# A nanobody meets an anti-sigma factor antagonist

A tyrosine sits on a loop of our target, just after two acidic residues and an isoleucine, offering a binder both an aromatic ring and hydrogen bonds. The target is an anti-sigma factor antagonist from Bacillota, and the binder is a 119-residue nanobody.

Target sequence: MSLEVSKKYQEEQNVWIIKPVGEVDIYTSEEFKTLLVQSIEEKKSDLIVDGENLDYIDSTGLGVLISALKKAKEYEKSISIINIKPSIKKLFELTSLNKVFTIKE

Starting nanobody: EVQLVESGGGLVQAGGSLRLSCAASGFTSSIYPMYWYRQAPGKQRVVVASINSYGRTKYSNSVKGRFTISRDNAKNTVYLQMNSLKPEDTAVYYCARSTIEAAEHVIHWGQGTQVTVSS

Predicted structure:
Amino acid sequence: MSLEVSKKYQEEQNVWIIKPVGEVDIYTSEEFKTLLVQSIEEKKSDLIVDGENLDYIDSTGLGVLISALKKAKEYEKSISIINIKPSIKKLFELTSLNKVFTIKE
Amino acid sequence: EVQLVESGGGLVQAGGSLRLSCAASGFTSSIYPMYWYRQAPGKQRVVVASINSYGRTKYSNSVKGRFTISRDNAKNTVYLQMNSLKPEDTAVYYCARSTIEAAEHVIHWGQGTQVTVSS
């Protein structure tokens, strides 16, 4: 019940593809935040979070995404969220973060 | 207004037990992730236990097997049962709620309750 993250940089598009596997909560959020922010800093790039294997995220995890977005905005970049299950999409809607992040079904 | 009030702290011998209570008001605690943090002297505040809106509990490795978080929804109260206490558990214990407000991560804290474990 931990978090594992794979990442791949696509040079032609200057974008990181980040695939979290498992849960983003208070116990895993610090490591996830560090990974996202450092990836953005390294390439000064856009970032896509691919939620295909994201089982759970709560307000602490959403806070990590907000922090990463603020970092991306420093370089005029953005963060997109794809492949999240309906329960997680609902959480973005209830918090109005669907107006801040680009979310694809 | 959101308020969290901790109680149940005190002085206890190593190996003993204490039960902390966190009385919540101004919101329904059962629909939010709720946490117990602690802050030892000169240290950062760290999470030790959590209970999410589904009732799932998690613990830091340092307290796993010894501490149990629970809640009584009728009393809007979250508990921390602390058994087999060690001097290393000496800290101020805080109850907390985590939310997203206006696209910001917000943590609401209680005032804290002191736990002192003597050797």

Each design makes one or two swaps in the running best and is compared with it. Residues are numbered sequentially along each chain, not by an antibody scheme. All structures and binding outcomes here are computer predictions rather than measurements.

## CDR3 and the target's helices

Is binding enhanced by I100N/E104W? No, it is predicted to be greatly diminished. In the starting nanobody, Ile100 nestles among the target's Ser59, Leu62, Ile66, Thr95 and Leu97, while Glu104 forms a salt bridge with the target's Lys70. The variant cannot be placed reliably. Polar asparagine probably suits that largely greasy patch poorly, though either swap could be responsible.

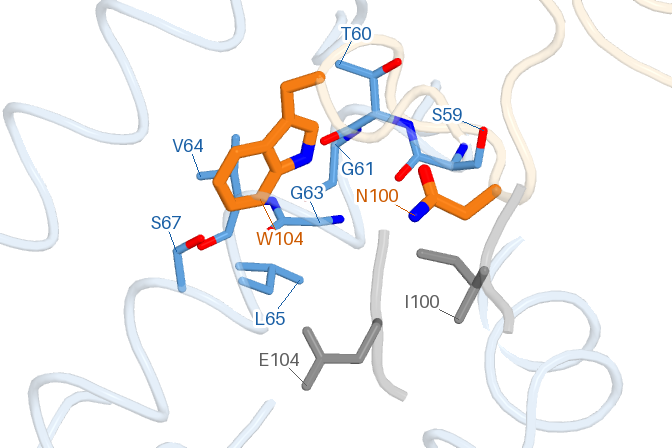
I100N/E104W laid onto the earlier pose near target Ser59, Thr60 and Gly63, with old side chains gray, new ones orange and target residues blue. Throughout, dashed lines are the polar contacts of just the one model drawn; the description keeps to bonds found in a majority of the models.

## CDR2 and the target's loops

Is R56H a neutral change as far as binding goes? No, it's predicted to be detrimental. The binder's Arg56 pairs with the target's Glu23, whereas histidine finds no lasting partner. It is shorter and mostly uncharged, which likely explains the loss.

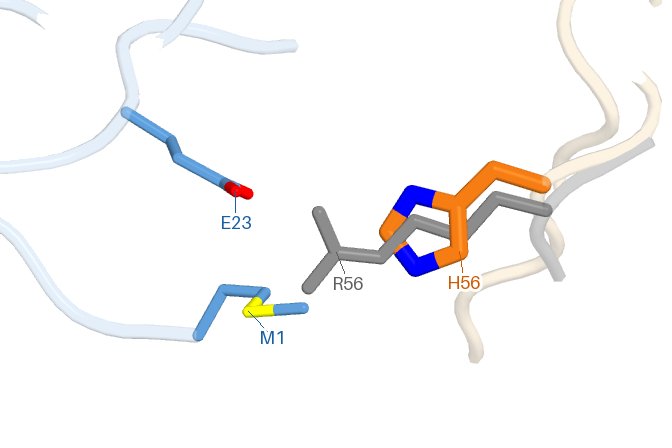
R56H beside target Met1 and Glu23.

Does Y54I weaken or strengthen binding? It weakens predicted binding. The binder's Tyr54 rests against the target's Tyr56, and isoleucine fails to hold that contact. A broad ring seems to reach its aromatic neighbour better than a short, branched chain.

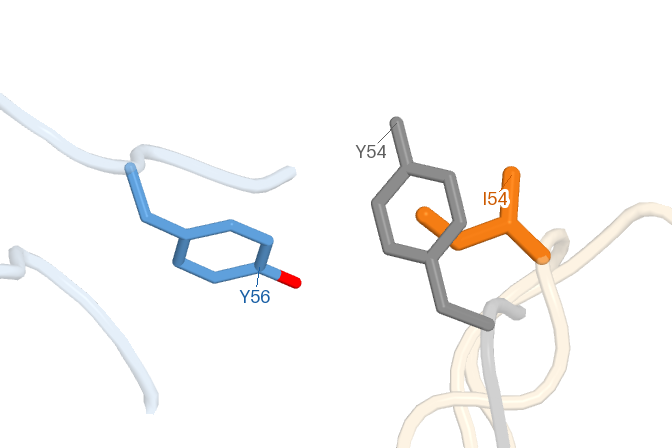
Y54I beside target Tyr56.

How would you describe the impact of S53M/Y59F? Positive, according to the prediction, and this design becomes the running best. The binder's Ser53 has no consistent contact, while Met53 grazes the target's Tyr56. Binder position 59 only brushes the target's Tyr27 with either ring. Methionine's extra nonpolar surface may help, but such light contacts cannot settle which swap matters.

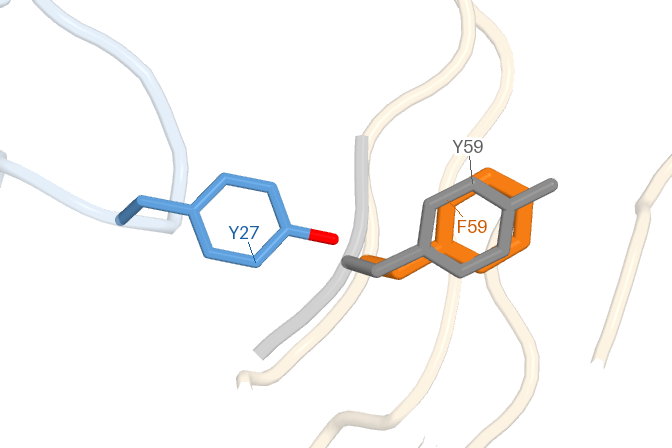
Y59F beside target Tyr27.

## Across CDR2 and CDR3

Is binding enhanced by F59I/I100M? No, modelled binding drops sharply. No dependable pose remains to show what replaces the binder's light Phe59 contact with target Tyr27, or its Ile100 packing against the helices. Methionine is hydrophobic too, so shape may matter at position 100, but the accompanying swap clouds that reading.

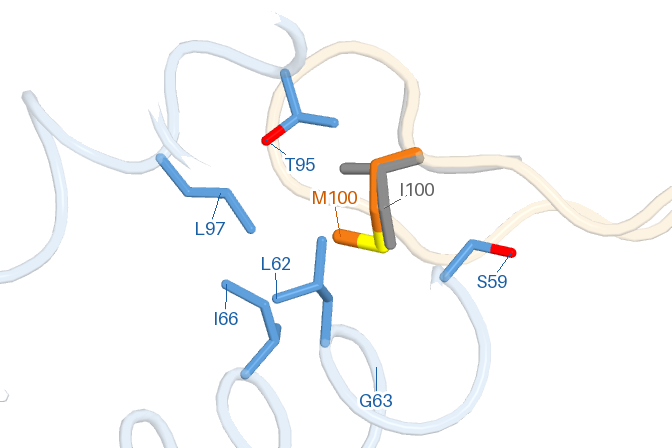
I100M among target Ser59, Leu62, Ile66, Thr95 and Leu97.

Is N52T/R56G a neutral change? No, it's expected to be severely detrimental. The binder's Thr52 still leans on the target's Tyr56 but lacks the hydrogen bond that asparagine makes there. Glycine removes the salt bridge to target Glu23, and the binder's Pro33 also loses contact with target Asp58. These losses plausibly add up.

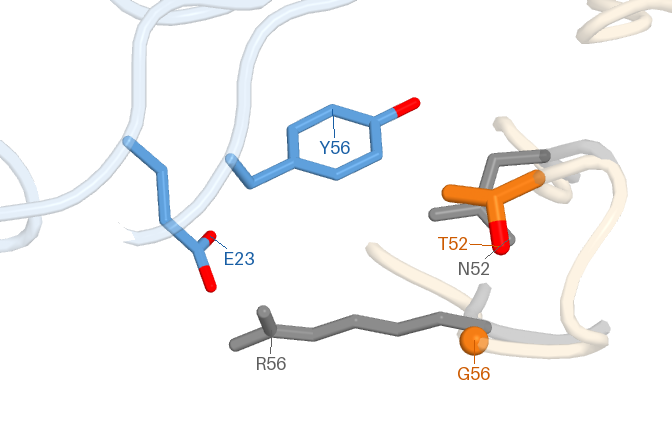
N52T/R56G beside target Glu23 and Tyr56.

Does T99V weaken or strengthen binding? It strengthens computed binding, so Val99 joins the running best. Threonine and valine both just skim the target's Ser59, so the contacts don't explain the gain. Trading a hydroxyl for a methyl group might help the binder's loop settle.

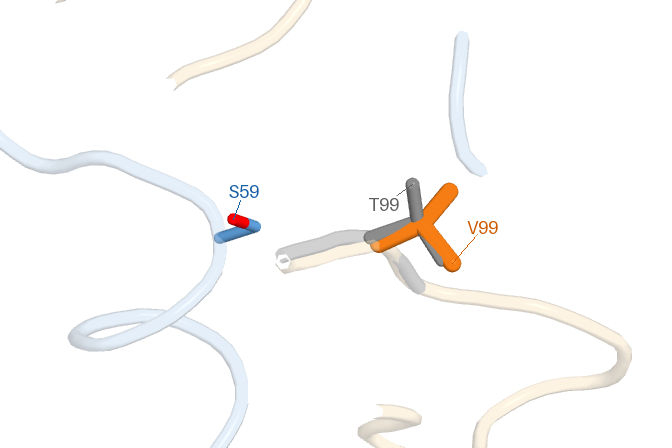
T99V beside target Ser59.

How would you describe the impact of S98W/H105L? Positive in the prediction, and both swaps are carried forward. The binder's Ser98 hydrogen-bonds to target Ser59, whereas Trp98 lies against target Thr60. The binder's Leu105 keeps histidine's contacts with target Thr60 and Gly63 and adds Ser59. Meanwhile, the binder's Tyr35 loses its hydrogen bond to target Thr60. Nonpolar packing seems to more than repay the lost hydrogen bonds, though neither swap can claim the credit alone.

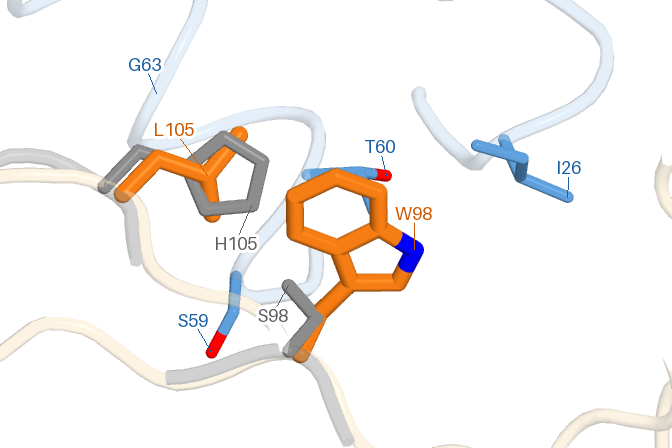
S98W/H105L with target Ile26, Ser59, Thr60 and Gly63.

Is binding enhanced by S50L/K58H? No, it is predicted to fall steeply. Both new residues still touch the target's Tyr27, but the hydrogen bonds that binder Ser50 and Lys58 make to it disappear, as do the lysine's salt bridges to target Glu23 and Asp25. New contacts, from binder His58 to target Met1 and binder Met53 to target Asp58, apparently cannot replace that polar network.

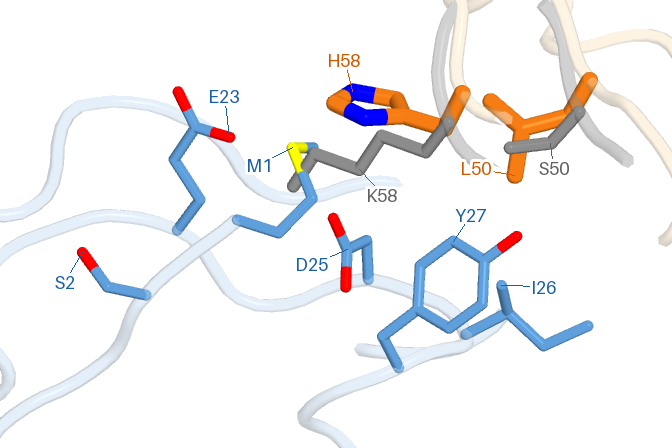
S50L/K58H with target Met1, Glu23, Asp25 and Tyr27.

Is F59W/L105F neutral for binding? No, it's computed to be highly detrimental. In the running best, Phe59 brushes target Tyr27, and Leu105 covers target Ser59, Thr60 and Gly63. With both enlarged, no convincing arrangement emerges. Crowding is a reasonable guess, at either position.

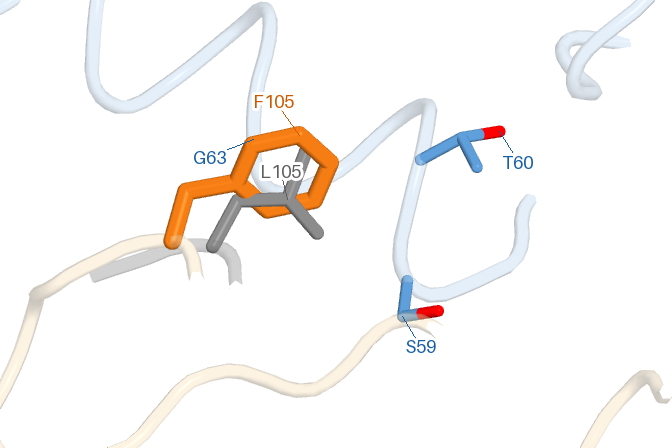
L105F beside target Ser59, Thr60 and Gly63.

Does L105W alone weaken or strengthen binding? It greatly weakens predicted binding. Leucine's fit against the target's Ser59, Thr60 and Gly63 gives way to an uncertain pose. Glycine lets a partner come very close to a helix backbone, and that close approach may leave too little room for tryptophan's rigid rings.

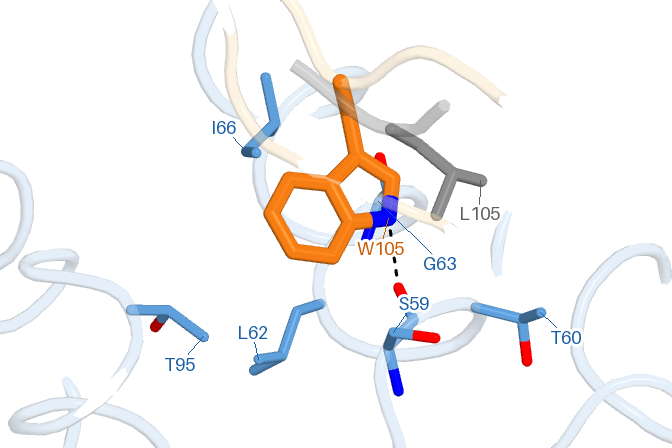
L105W with target Ser59, Thr60, Leu62, Gly63, Ile66 and Thr95.

How would you describe the impact of Y54V/I100M? Strongly negative, the prediction suggests. The swaps remove the binder's ring from beside target Tyr56 and its isoleucine from the patch around target Leu62, and the complex has no trustworthy pose. Losing that ring already hurts in Y54I, so methionine cannot be assigned all the blame.

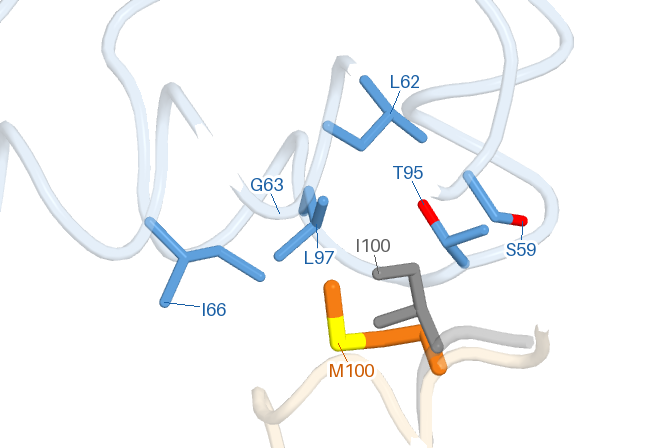
I100M laid onto the earlier pose among target Leu62, Ile66, Thr95 and Leu97.

Is binding enhanced by E104Q? No, predicted binding is essentially unaltered, and the running best keeps Glu104. Glutamine gives up the salt bridge to the target's Lys70 and only grazes its Ile66. That bridge seems to be worth little, perhaps because water competes well for both charges.

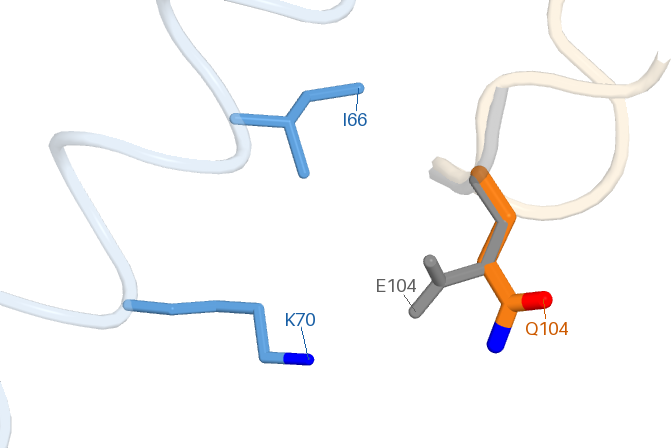
E104Q beside target Ile66 and Lys70.

Is M53S/V99G a neutral change? No, it's expected to do considerable harm. By now the binder's Met53 packs against target Tyr56, which serine scarcely reaches. Binder position 99 skims target Ser59 either way, but binder Leu105 leaves target Thr60 and binder Trp98 picks up target Ile26. Glycine may loosen CDR3, although its effect cannot be separated from the loss of methionine.

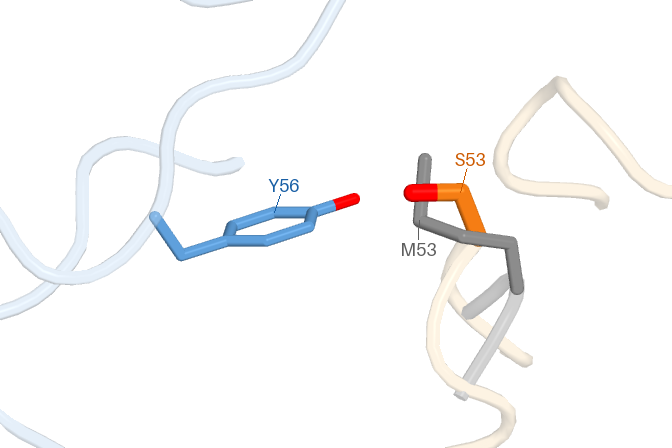
M53S beside target Tyr56.

Does S50W/I100E weaken or strengthen binding? It weakens modelled binding drastically. The binder's small Ser50, hydrogen-bonded to target Tyr27, becomes bulky, while its Ile100, seated against target Leu62, Ile66 and Leu97, becomes charged. No reliable pose results. Either a clash or the cost of burying a charge could account for this.

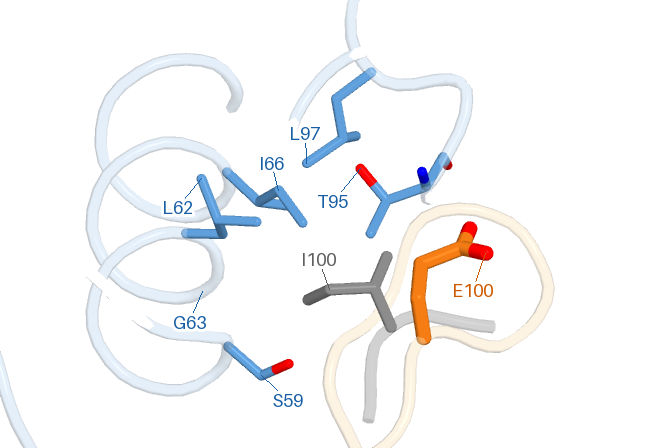
I100E laid onto the earlier pose among target Leu62, Ile66, Thr95 and Leu97.

## Around the target's tyrosines

How would you describe the impact of K58T? Very negative, by prediction. The binder's Lys58 bridges to the target's Glu23 and Asp25, and meets its Tyr27 through both packing and a backbone hydrogen bond. With short, neutral threonine, the binder's placement becomes uncertain. This lone swap suggests that lysine's combination of reach and charge is central.

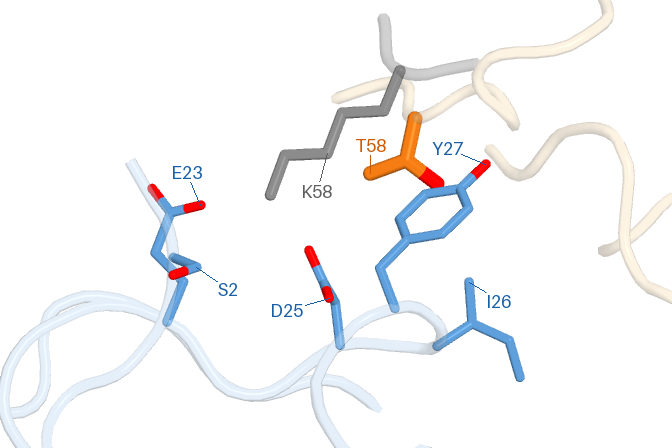
K58T with target Glu23, Asp25, Ile26 and Tyr27.

Is binding enhanced by N52L/V99A? No, it is computed to be diminished. Leucine lies against target Tyr56 as asparagine does, and alanine skims target Ser59 as valine does. The binder's Met53 even gains a backbone hydrogen bond to target Tyr56 and contact with target Asp58, so the contacts leave this decline unexplained.

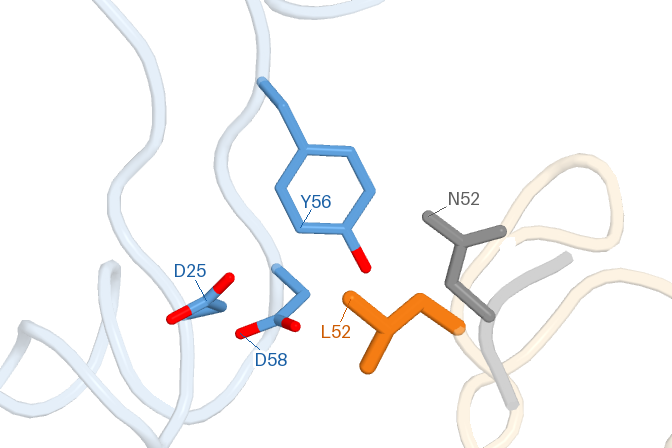
N52L with target Asp25, Tyr56 and Asp58.

## The whole interface

The overall best design carries S53M/Y59F/S98W/T99V/H105L. It is predicted to bind far better than the start, with a confidently modelled interface.

Final nanobody: EVQLVESGGGLVQAGGSLRLSCAASGFTSSIYPMYWYRQAPGKQRVVVASINMYGRTKFSNSVKGRFTISRDNAKNTVYLQMNSLKPEDTAVYYCARWVIEAAELVIHWGQGTQVTVSS

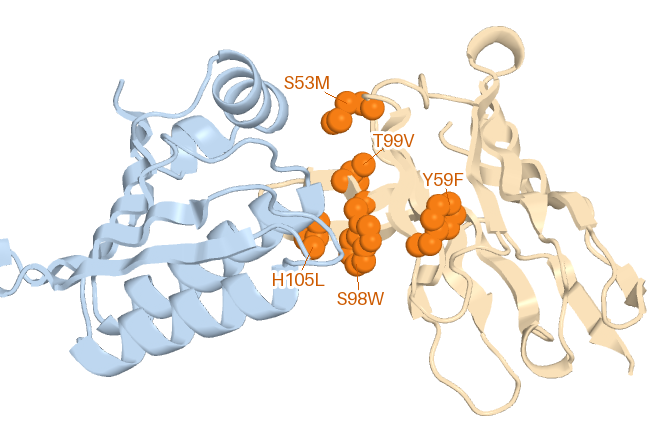
The final complex, with the target pale blue, the binder pale orange and side chains that differ from the start as orange spheres.

At the target's acidic loop, the predictions favor long, positive side chains: binder Arg56 and especially Lys58. Beside the target's Tyr56 they favor an aromatic ring at binder position 54, accompanied in the best design by Asn52 and Met53. The binder's small, hydrogen-bonding Ser50 appears to suit target Tyr27, and its branched, nonpolar Ile100 the helical patch, though both are only ever changed alongside another residue.

Around the target's Thr60, the predictions favor the binder's hydrophobic Trp98 and Leu105 as a pair, with valine preferred to threonine at binder position 99. The charge on binder Glu104 looks optional. They argue against removing CDR2's salt bridges, trading the binder's Tyr54 for a branched chain or enlarging its Leu105 to tryptophan, and, more tentatively, against replacing its Ile100.